# Nanobody mutations at the interface with an elongation factor Tu-like protein

Target, an elongation factor Tu-like protein from Propionibacteriales (possibly a single domain): MTSMGKFIFEIRDAFDPLDGYEGDVTLAGVRVDYDGDSLAVGDTLLVPVSGGRTVRSTVAQFPLTSFTDRDLRAISVVGVTAADVLIGSRAERATD

Starting nanobody, numbered sequentially along the chain: EVQLVESGGGLVQAGGSLRLSCVASGINVNRVAMAWYRQPPGNERDWVATIIKRVIFYADSVKGRFTVSRDNAKNTLYLQMNSLEPEDTATYYCWDGRRDIWGQGTLVTVSS

In silico complex, binder last:
Amino acid sequence: MTSMGKFIFEIRDAFDPLDGYEGDVTLAGVRVDYDGDSLAVGDTLLVPVSGGRTVRSTVAQFPLTSFTDRDLRAISVVGVTAADVLIGSRAERATD
Amino acid sequence: EVQLVESGGGLVQAGGSLRLSCVASGINVNRVAMAWYRQPPGNERDWVATIIKRVIFYADSVKGRFTVSRDNAKNTLYLQMNSLEPEDTATYYCWDGRRDIWGQGTLVTVSS
């Protein structure tokens, strides 16, 4: 209920967080569809993983600053490991 | 202490190519987000490209002409600039996104 819109993110790489950043994994890629409130720390991001499953992860940090391209995102999350993430897949903000 | 040192700038004809280098010390270029920016004479700094691990993003104005790469053994970030245009004239900077640290810049002048 706190968000009226979608956030869809195409994952182009997944790796252990860079030096000085939080989370279990950093997802690097681009925002491909967006409506409503921006993704925020604490939001749930649904991450496709191997085996045809989707894992609920929690946004912990945004390692990139506002200096980058408007659609470029690096999102550090808790609850999924780099090894399980499907590169090229799309993660979505959970609506509830 | 973190330092970023750009080099490789110079005068080049339109249509030509240059490769810029950014040698880093005090950080590992493979463990931080890094970017290239440029500042045309009399203007603000414009974003050129960002690299995070294997993911590279380019400004629309340089896409297809510029290529970012990295040599981890030399702790060096590169910007290969092809098909240069007079509008590419600027001082080029590399940037460490974690610590908000800039190099001194290297001047690129593209003559028509």

All structures and binding outcomes here were computed by a model, and none was measured experimentally.

## CDR3 and CDR1 at the target loops

The first mutant carried G97D in CDR3. The starting nanobody had no reliable docked position, so G97 had no assignable contacts. The mutation was predicted to boost binding greatly, and this mutant became the incumbent. D97 lay against target L64 and hydrogen-bonded to target S66. Its carboxylate probably gave CDR3 a polar anchor that glycine could not supply.

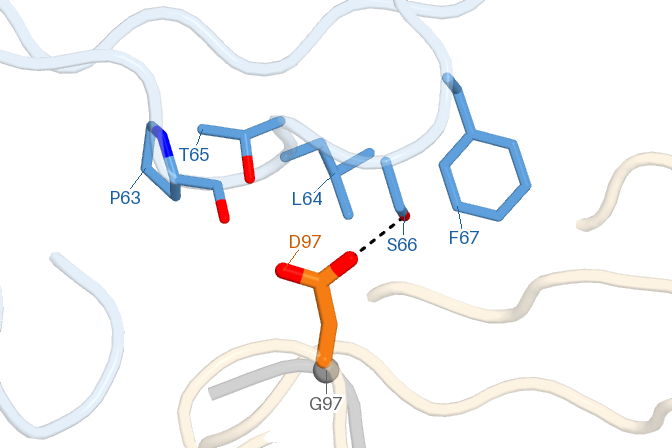
G97D beside target L64, T65 and S66, with the old residue in gray, the new side chain in orange and target residues in blue. The close-ups each come from a single predicted structure, whose polar contacts are dashed; the text goes by what most predictions agree on, which may be fewer bonds.

R31K altered a CDR1 arginine that formed a salt bridge and a main-chain hydrogen bond with target D19, and also bonded to the target P17 backbone. Predicted binding was diminished, and the incumbent stayed. K31 kept the main-chain bond and packing at D19 but lost the other interactions, suggesting that lysine could not reproduce the reach and bonding geometry of the guanidinium group.

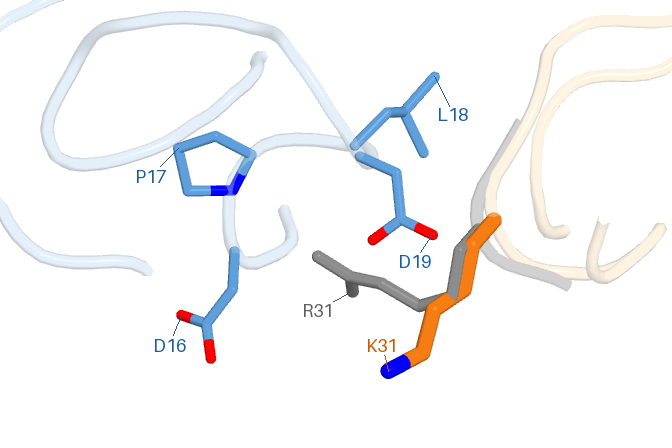
R31K near target P17, L18 and D19.

In N28V+I52L+D97R, the original N28 of CDR1 grazed target D19, I52 of CDR2 rested on target F15, L18 and L64, and D97 engaged target L64 and S66. The combination was predicted to diminish binding sharply and was discarded. No dependable complex emerged. Replacing the aspartate with a long cation was a plausible cause, although the other mutations could have contributed.

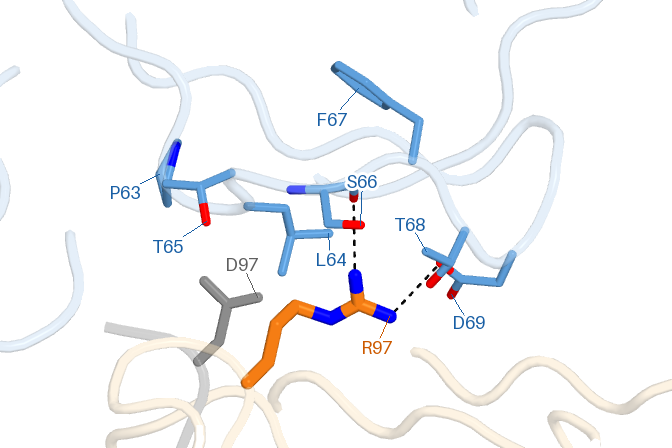
D97R beside the target segment from P63 to D69.

## CDR2 and the target strands

R31K+I52V+K53G replaced the arginine paired with target D19, the isoleucine seated on target F15, L18 and L64, and a CDR2 lysine lying against target F15. This mutant was predicted to boost binding and became the incumbent, with all three mutations carried forward. K31 again lacked the salt bridge. V52 lightly touched a wider hydrophobic patch, now including target A28, L72 and A74, while G53 brushed target D13 and F15. Because R31K alone had been unfavorable, the gain probably came from one or both CDR2 mutations, whose smaller residues may have let the loop settle better.

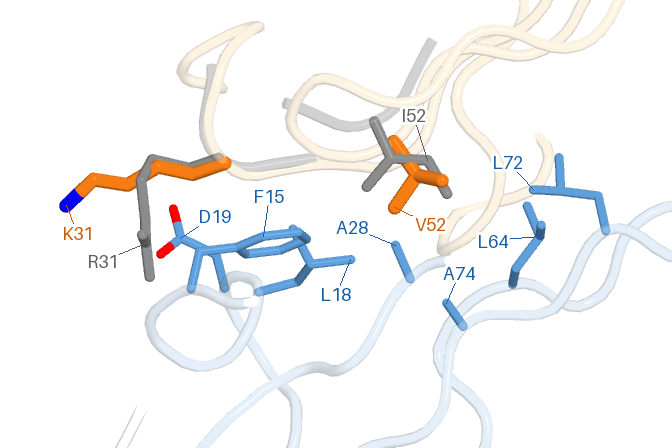
I52V and R31K with target F15, L18, D19, A28, L64, L72 and A74.

Next came F57W+A59Y+R98P. In CDR2, F57 contacted target V30, R70 and L72, and A59 just reached target R70; in CDR3, R98 lay along target G20 and Y21. The model predicted greatly diminished binding, so the incumbent was retained. Neither W57 nor Y59 held on to target R70, and P98 kept only target Y21. Binder T50 gained contact with target F67, but the larger rings may have fitted poorly, or proline may have distorted CDR3.

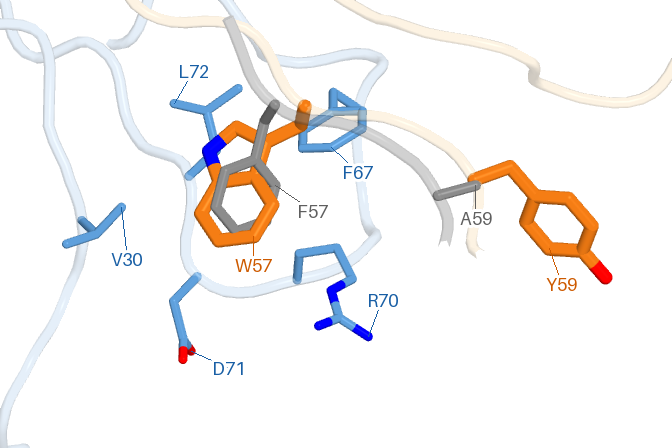
F57W and A59Y near target V30, R70 and L72.

## CDR3 along the L64–S66 loop

A33V+R54M+D97N involved all three CDRs. A33 had skimmed target L18 and L64, and R54 had formed a salt bridge with target D13. In this incumbent, D97 rested on target L64 and T65 and hydrogen-bonded to T65 and to the backbone of T65 and S66. Binding was predicted to be much diminished, and the mutant was dropped. V33 pressed on target L64, and binder V52 on target A28. However, M54 lost the salt bridge despite keeping its backbone bond, and N97 bonded only to the target P63 backbone. Removing either charge could have accounted for the decline.

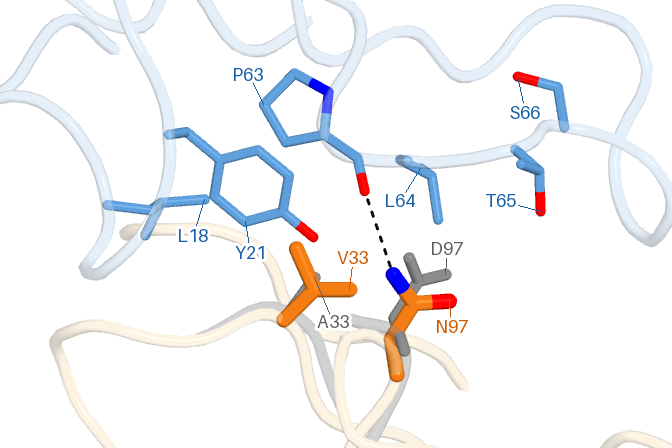
D97N and A33V near target L18 and the stretch from P63 to S66.

V52I+D97N+R98Y changed the valine over the hydrophobic patch, the aspartate bonded to target T65 and S66, and the arginine on target G20 and Y21. This set, too, was predicted to diminish binding substantially and was not kept. I52 regained its earlier contacts, Y98 met target D19 and Y21, and binder W47 lost target R70. N97 bonded to target T65 and the P63 backbone, but no longer to S66. An amide, with one acceptor oxygen exchanged for a donor, may have matched this backbone less well than a carboxylate.

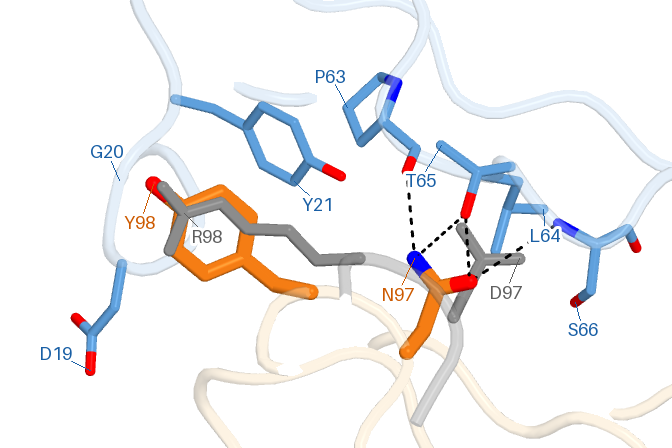
D97N and R98Y between target D19–Y21 and P63–S66.

In V32F+D97L+R98T, the same two CDR3 residues were replaced along with V32 of CDR1, which had only glanced off target L18. A large drop in predicted binding left the incumbent in place. F32 sat more firmly on target L18, L97 touched target L64 and bonded to T65 only through its own backbone, and T98 met target Y21 and P63. Binder V52 gained packing, but K31 lost target D19 and V55 lost target A28. The added hydrophobic contact apparently did not repay the lost polar interactions.

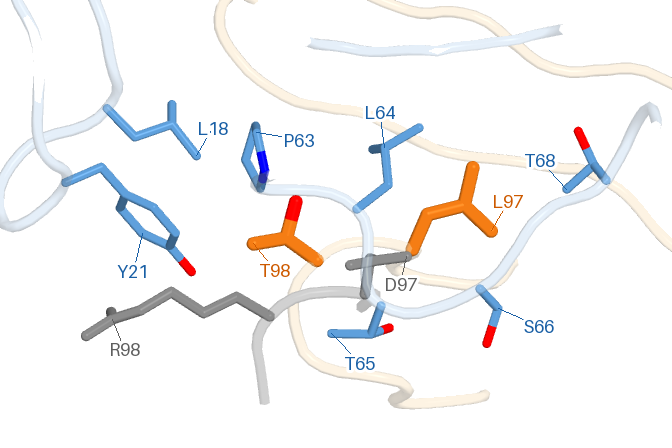
D97L and R98T near target Y21, P63, L64, T65 and S66.

K31M+F57W+D97S substituted the lysine on target D19, the phenylalanine on target V30, R70 and L72, and the aspartate on the target loop. It was predicted to diminish binding markedly and was set aside. M31 preserved the contacts of K31, whereas W57 again missed target R70 and S97 merely brushed target L64. Serine was probably unable to sustain the aspartate's hydrogen bonds, though its effect was not isolated.

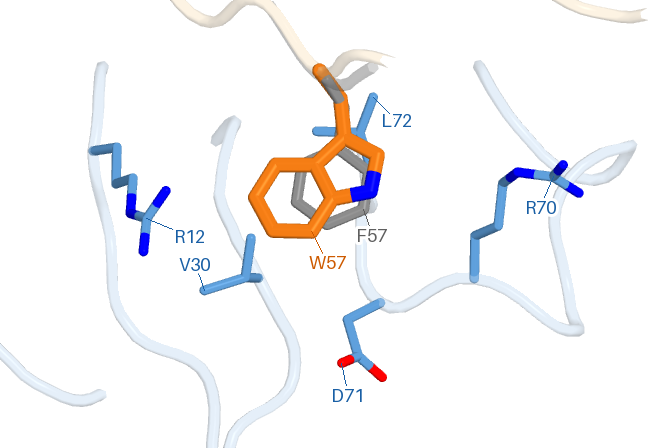
F57W near target V30, R70 and L72.

N28A+T50E+D97A removed the light touch of N28 on target D19, the CDR2 threonine lying on target L64 and L72, and the D97 carboxylate at target T65 and S66. Predicted binding was severely diminished, and the incumbent remained. The model could not place this mutant with confidence. Alanine had no side-chain hydrogen bonds to offer, and glutamate would have brought a charge against two leucines; either could have unseated the nanobody.

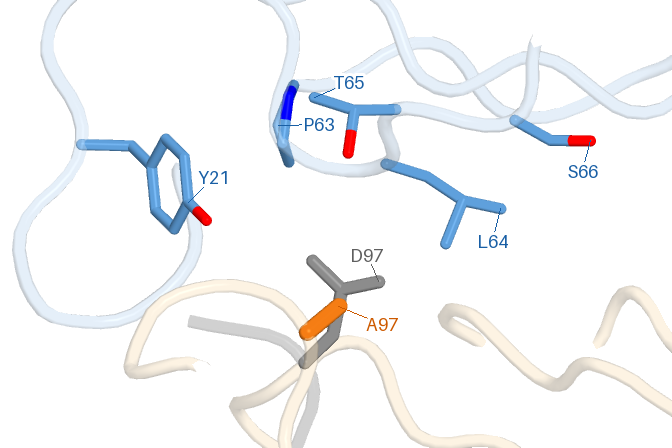
D97A beside target P63, L64, T65 and S66.

## The hydrophobic patch and its rim

V52R+F57M+Y58R lay entirely in CDR2, where V52 faced the hydrophobic patch, F57 covered target V30, R70 and L72, and Y58 had no persistent partner. The mutant was predicted to diminish binding greatly and was rejected. Its position on the target was uncertain, so contacts could not be assigned. A bulky, charged R52 seemed especially ill suited to the nonpolar surface.

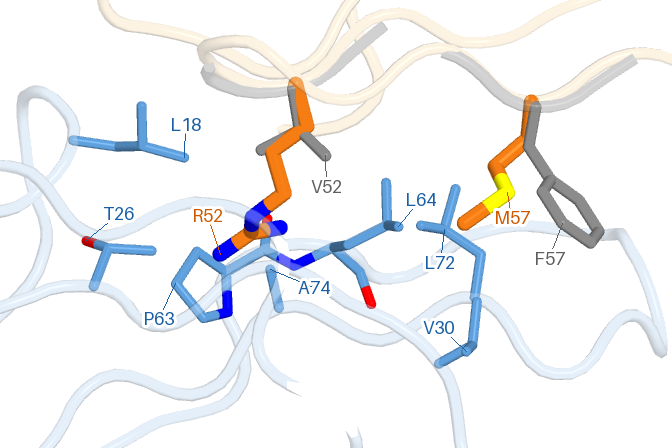
V52R and F57M, superimposed on the incumbent's pose, near target L18, V30, L64, L72 and A74.

N28Q+V52S+R54P altered the residues that grazed target D19, faced the hydrophobic patch and paired with target D13, respectively. The prediction was for much diminished binding, and the incumbent stood. No trustworthy binding mode was found. Serine would have offered little nonpolar surface, while proline lacked both the charge and the backbone NH of arginine, so the hold of CDR2 on the strands may have failed.

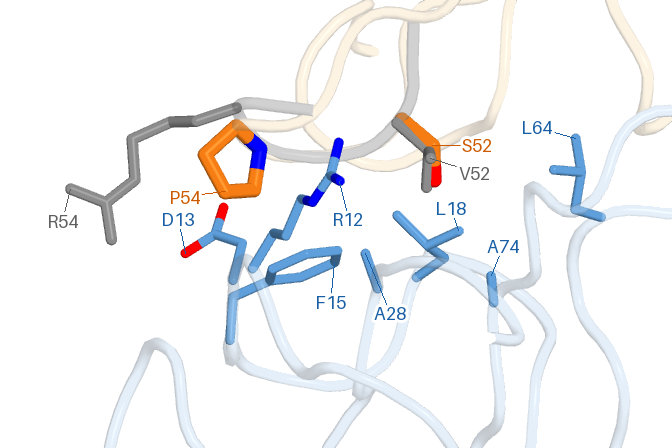
V52S and R54P, overlaid on the incumbent's pose, near target D13, F15, L18 and A28.

Before T50F+W95Y+D97E, T50 touched target L64 and L72, W95 of CDR3 leaned on target F67, and D97 bonded to target T65 and S66. These mutations were together predicted to diminish binding steeply and were not adopted. F50 contacted target F67 and L72 but not L64, and Y95 had no lasting contact. E97 bonded to target S66 but lost L64 and T65. Binder V52 and R98 gained contacts with target L18 and G20, respectively. The shift at position 97 suggested that side-chain length mattered as well as charge.

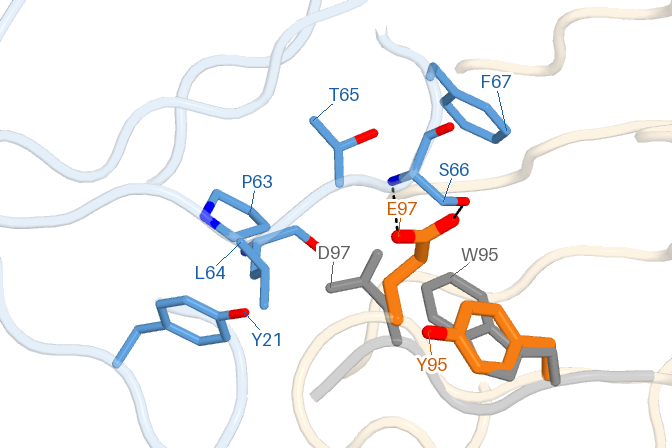
D97E and W95Y beside the target segment from P63 to F67.

N30G removed a CDR1 side chain that had no consistent contact with the target. Predicted binding was essentially unchanged, and the incumbent was kept. G30 made no stable contact either, in keeping with a position outside the interface.

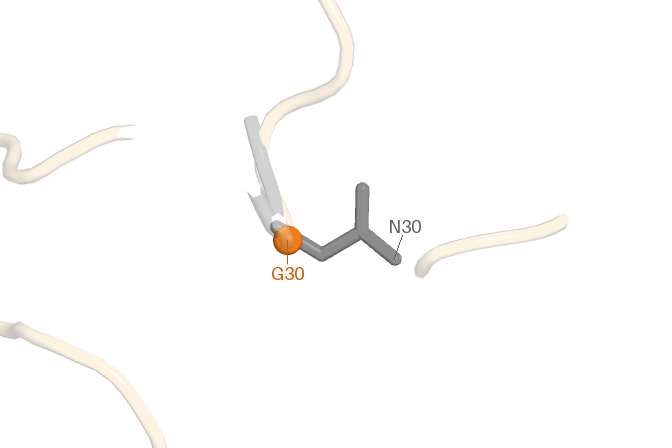
N30G, with no target residue close enough to be drawn.

V52N+V55G+F57L changed three CDR2 residues: V52 over the hydrophobic patch, V55 on target R12 and A28, and F57 on target V30, R70 and L72. Binding was predicted to be heavily diminished, so none was carried forward. The complex could not be modelled reliably. A polar residue at 52 and the missing side chain at 55 may have stripped too much nonpolar contact from the strands.

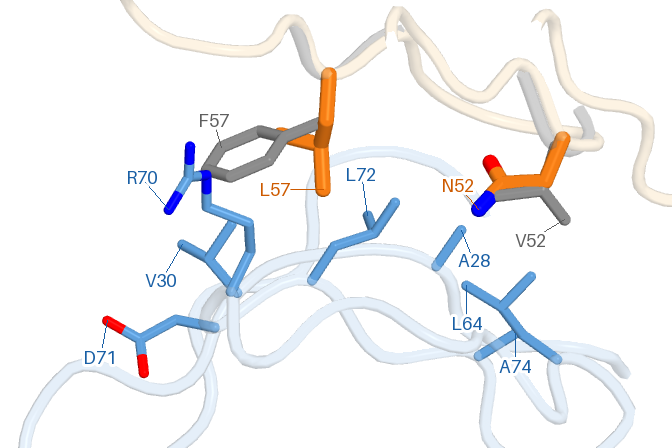
F57L and V52N, placed on the incumbent's pose, near target A28, V30, L64, R70 and L72.

N30G+F57S+D100N combined changes to the noncontacting N30, to F57 on target V30, R70 and L72, and to D100 of CDR3, which lightly touched target F67. The mutant was predicted to boost binding and replaced the incumbent. S57 lay against target D69 and hydrogen-bonded to it, while G30 and N100 had no persistent contacts. Binder W47 moved from target R70 to D69, and R98 added target D19. Since N30G alone had been neutral, the new serine bond was a likely contributor, but removing a negative charge near an acidic target could also have helped.

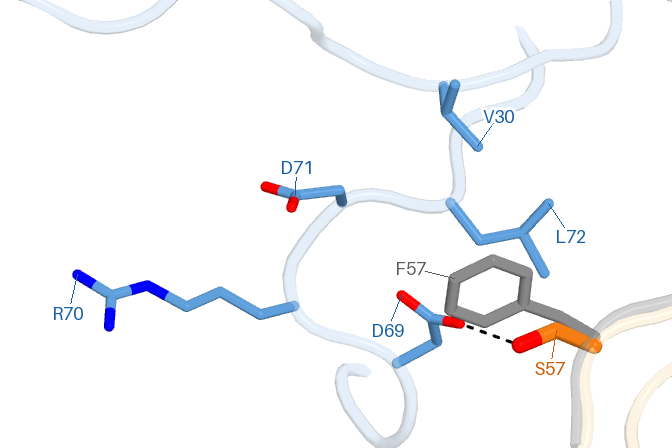
F57S near target V30, D69, R70 and L72.

## The resulting interface

The best design overall carried N30G+R31K+I52V+K53G+F57S+G97D+D100N. It had a confidently modelled interface and was predicted to bind far better than the starting nanobody.

Final nanobody: EVQLVESGGGLVQAGGSLRLSCVASGINVGKVAMAWYRQPPGNERDWVATIVGRVISYADSVKGRFTVSRDNAKNTLYLQMNSLEPEDTATYYCWDDRRNIWGQGTLVTVSS

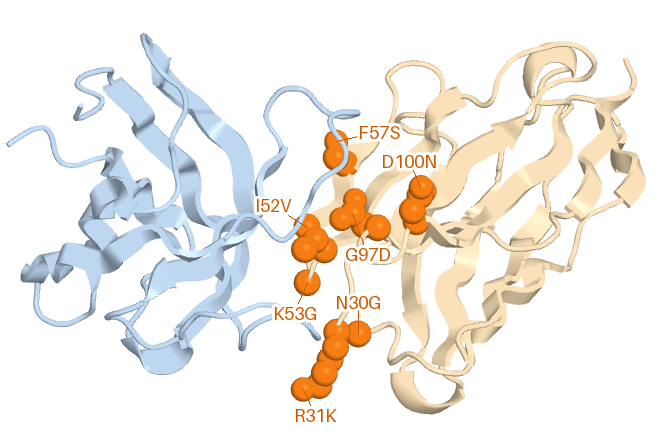
The whole final complex, with the target in pale blue, the nanobody in pale orange and side chains that differ from the start as orange spheres.

The predictions most clearly favored a short, acidic side chain at binder position 97, bonding to target T65 and S66. G97D was the only mutation predicted to boost binding on its own. Every mutant that replaced this aspartate fared far worse, although each also carried other mutations.

On the strands, the favored CDR2 placed compact side chains on nonpolar surface: T50 on target L64 and L72, V52 over the hydrophobic patch, and V55 on target A28 and R12, with glycine at 53. Around this core, binder R54 paired with target D13, R98 lay along target D19–Y21, and a small hydroxyl-bearing residue at 57 bonded to target D69. Binder position 31 held target D19 through its backbone; lysine sufficed, but arginine was preferred in the only direct comparison. Framework residues Y37 and W47 contacted target T68, and binder W95 rested on target S66.

With the caution that most evidence came from combined mutations, the predictions argued against charged or polar residues at binder position 52, large or charged residues at 50, tryptophan at 57, loss of the arginines at 54 and 98, and above all replacement of D97.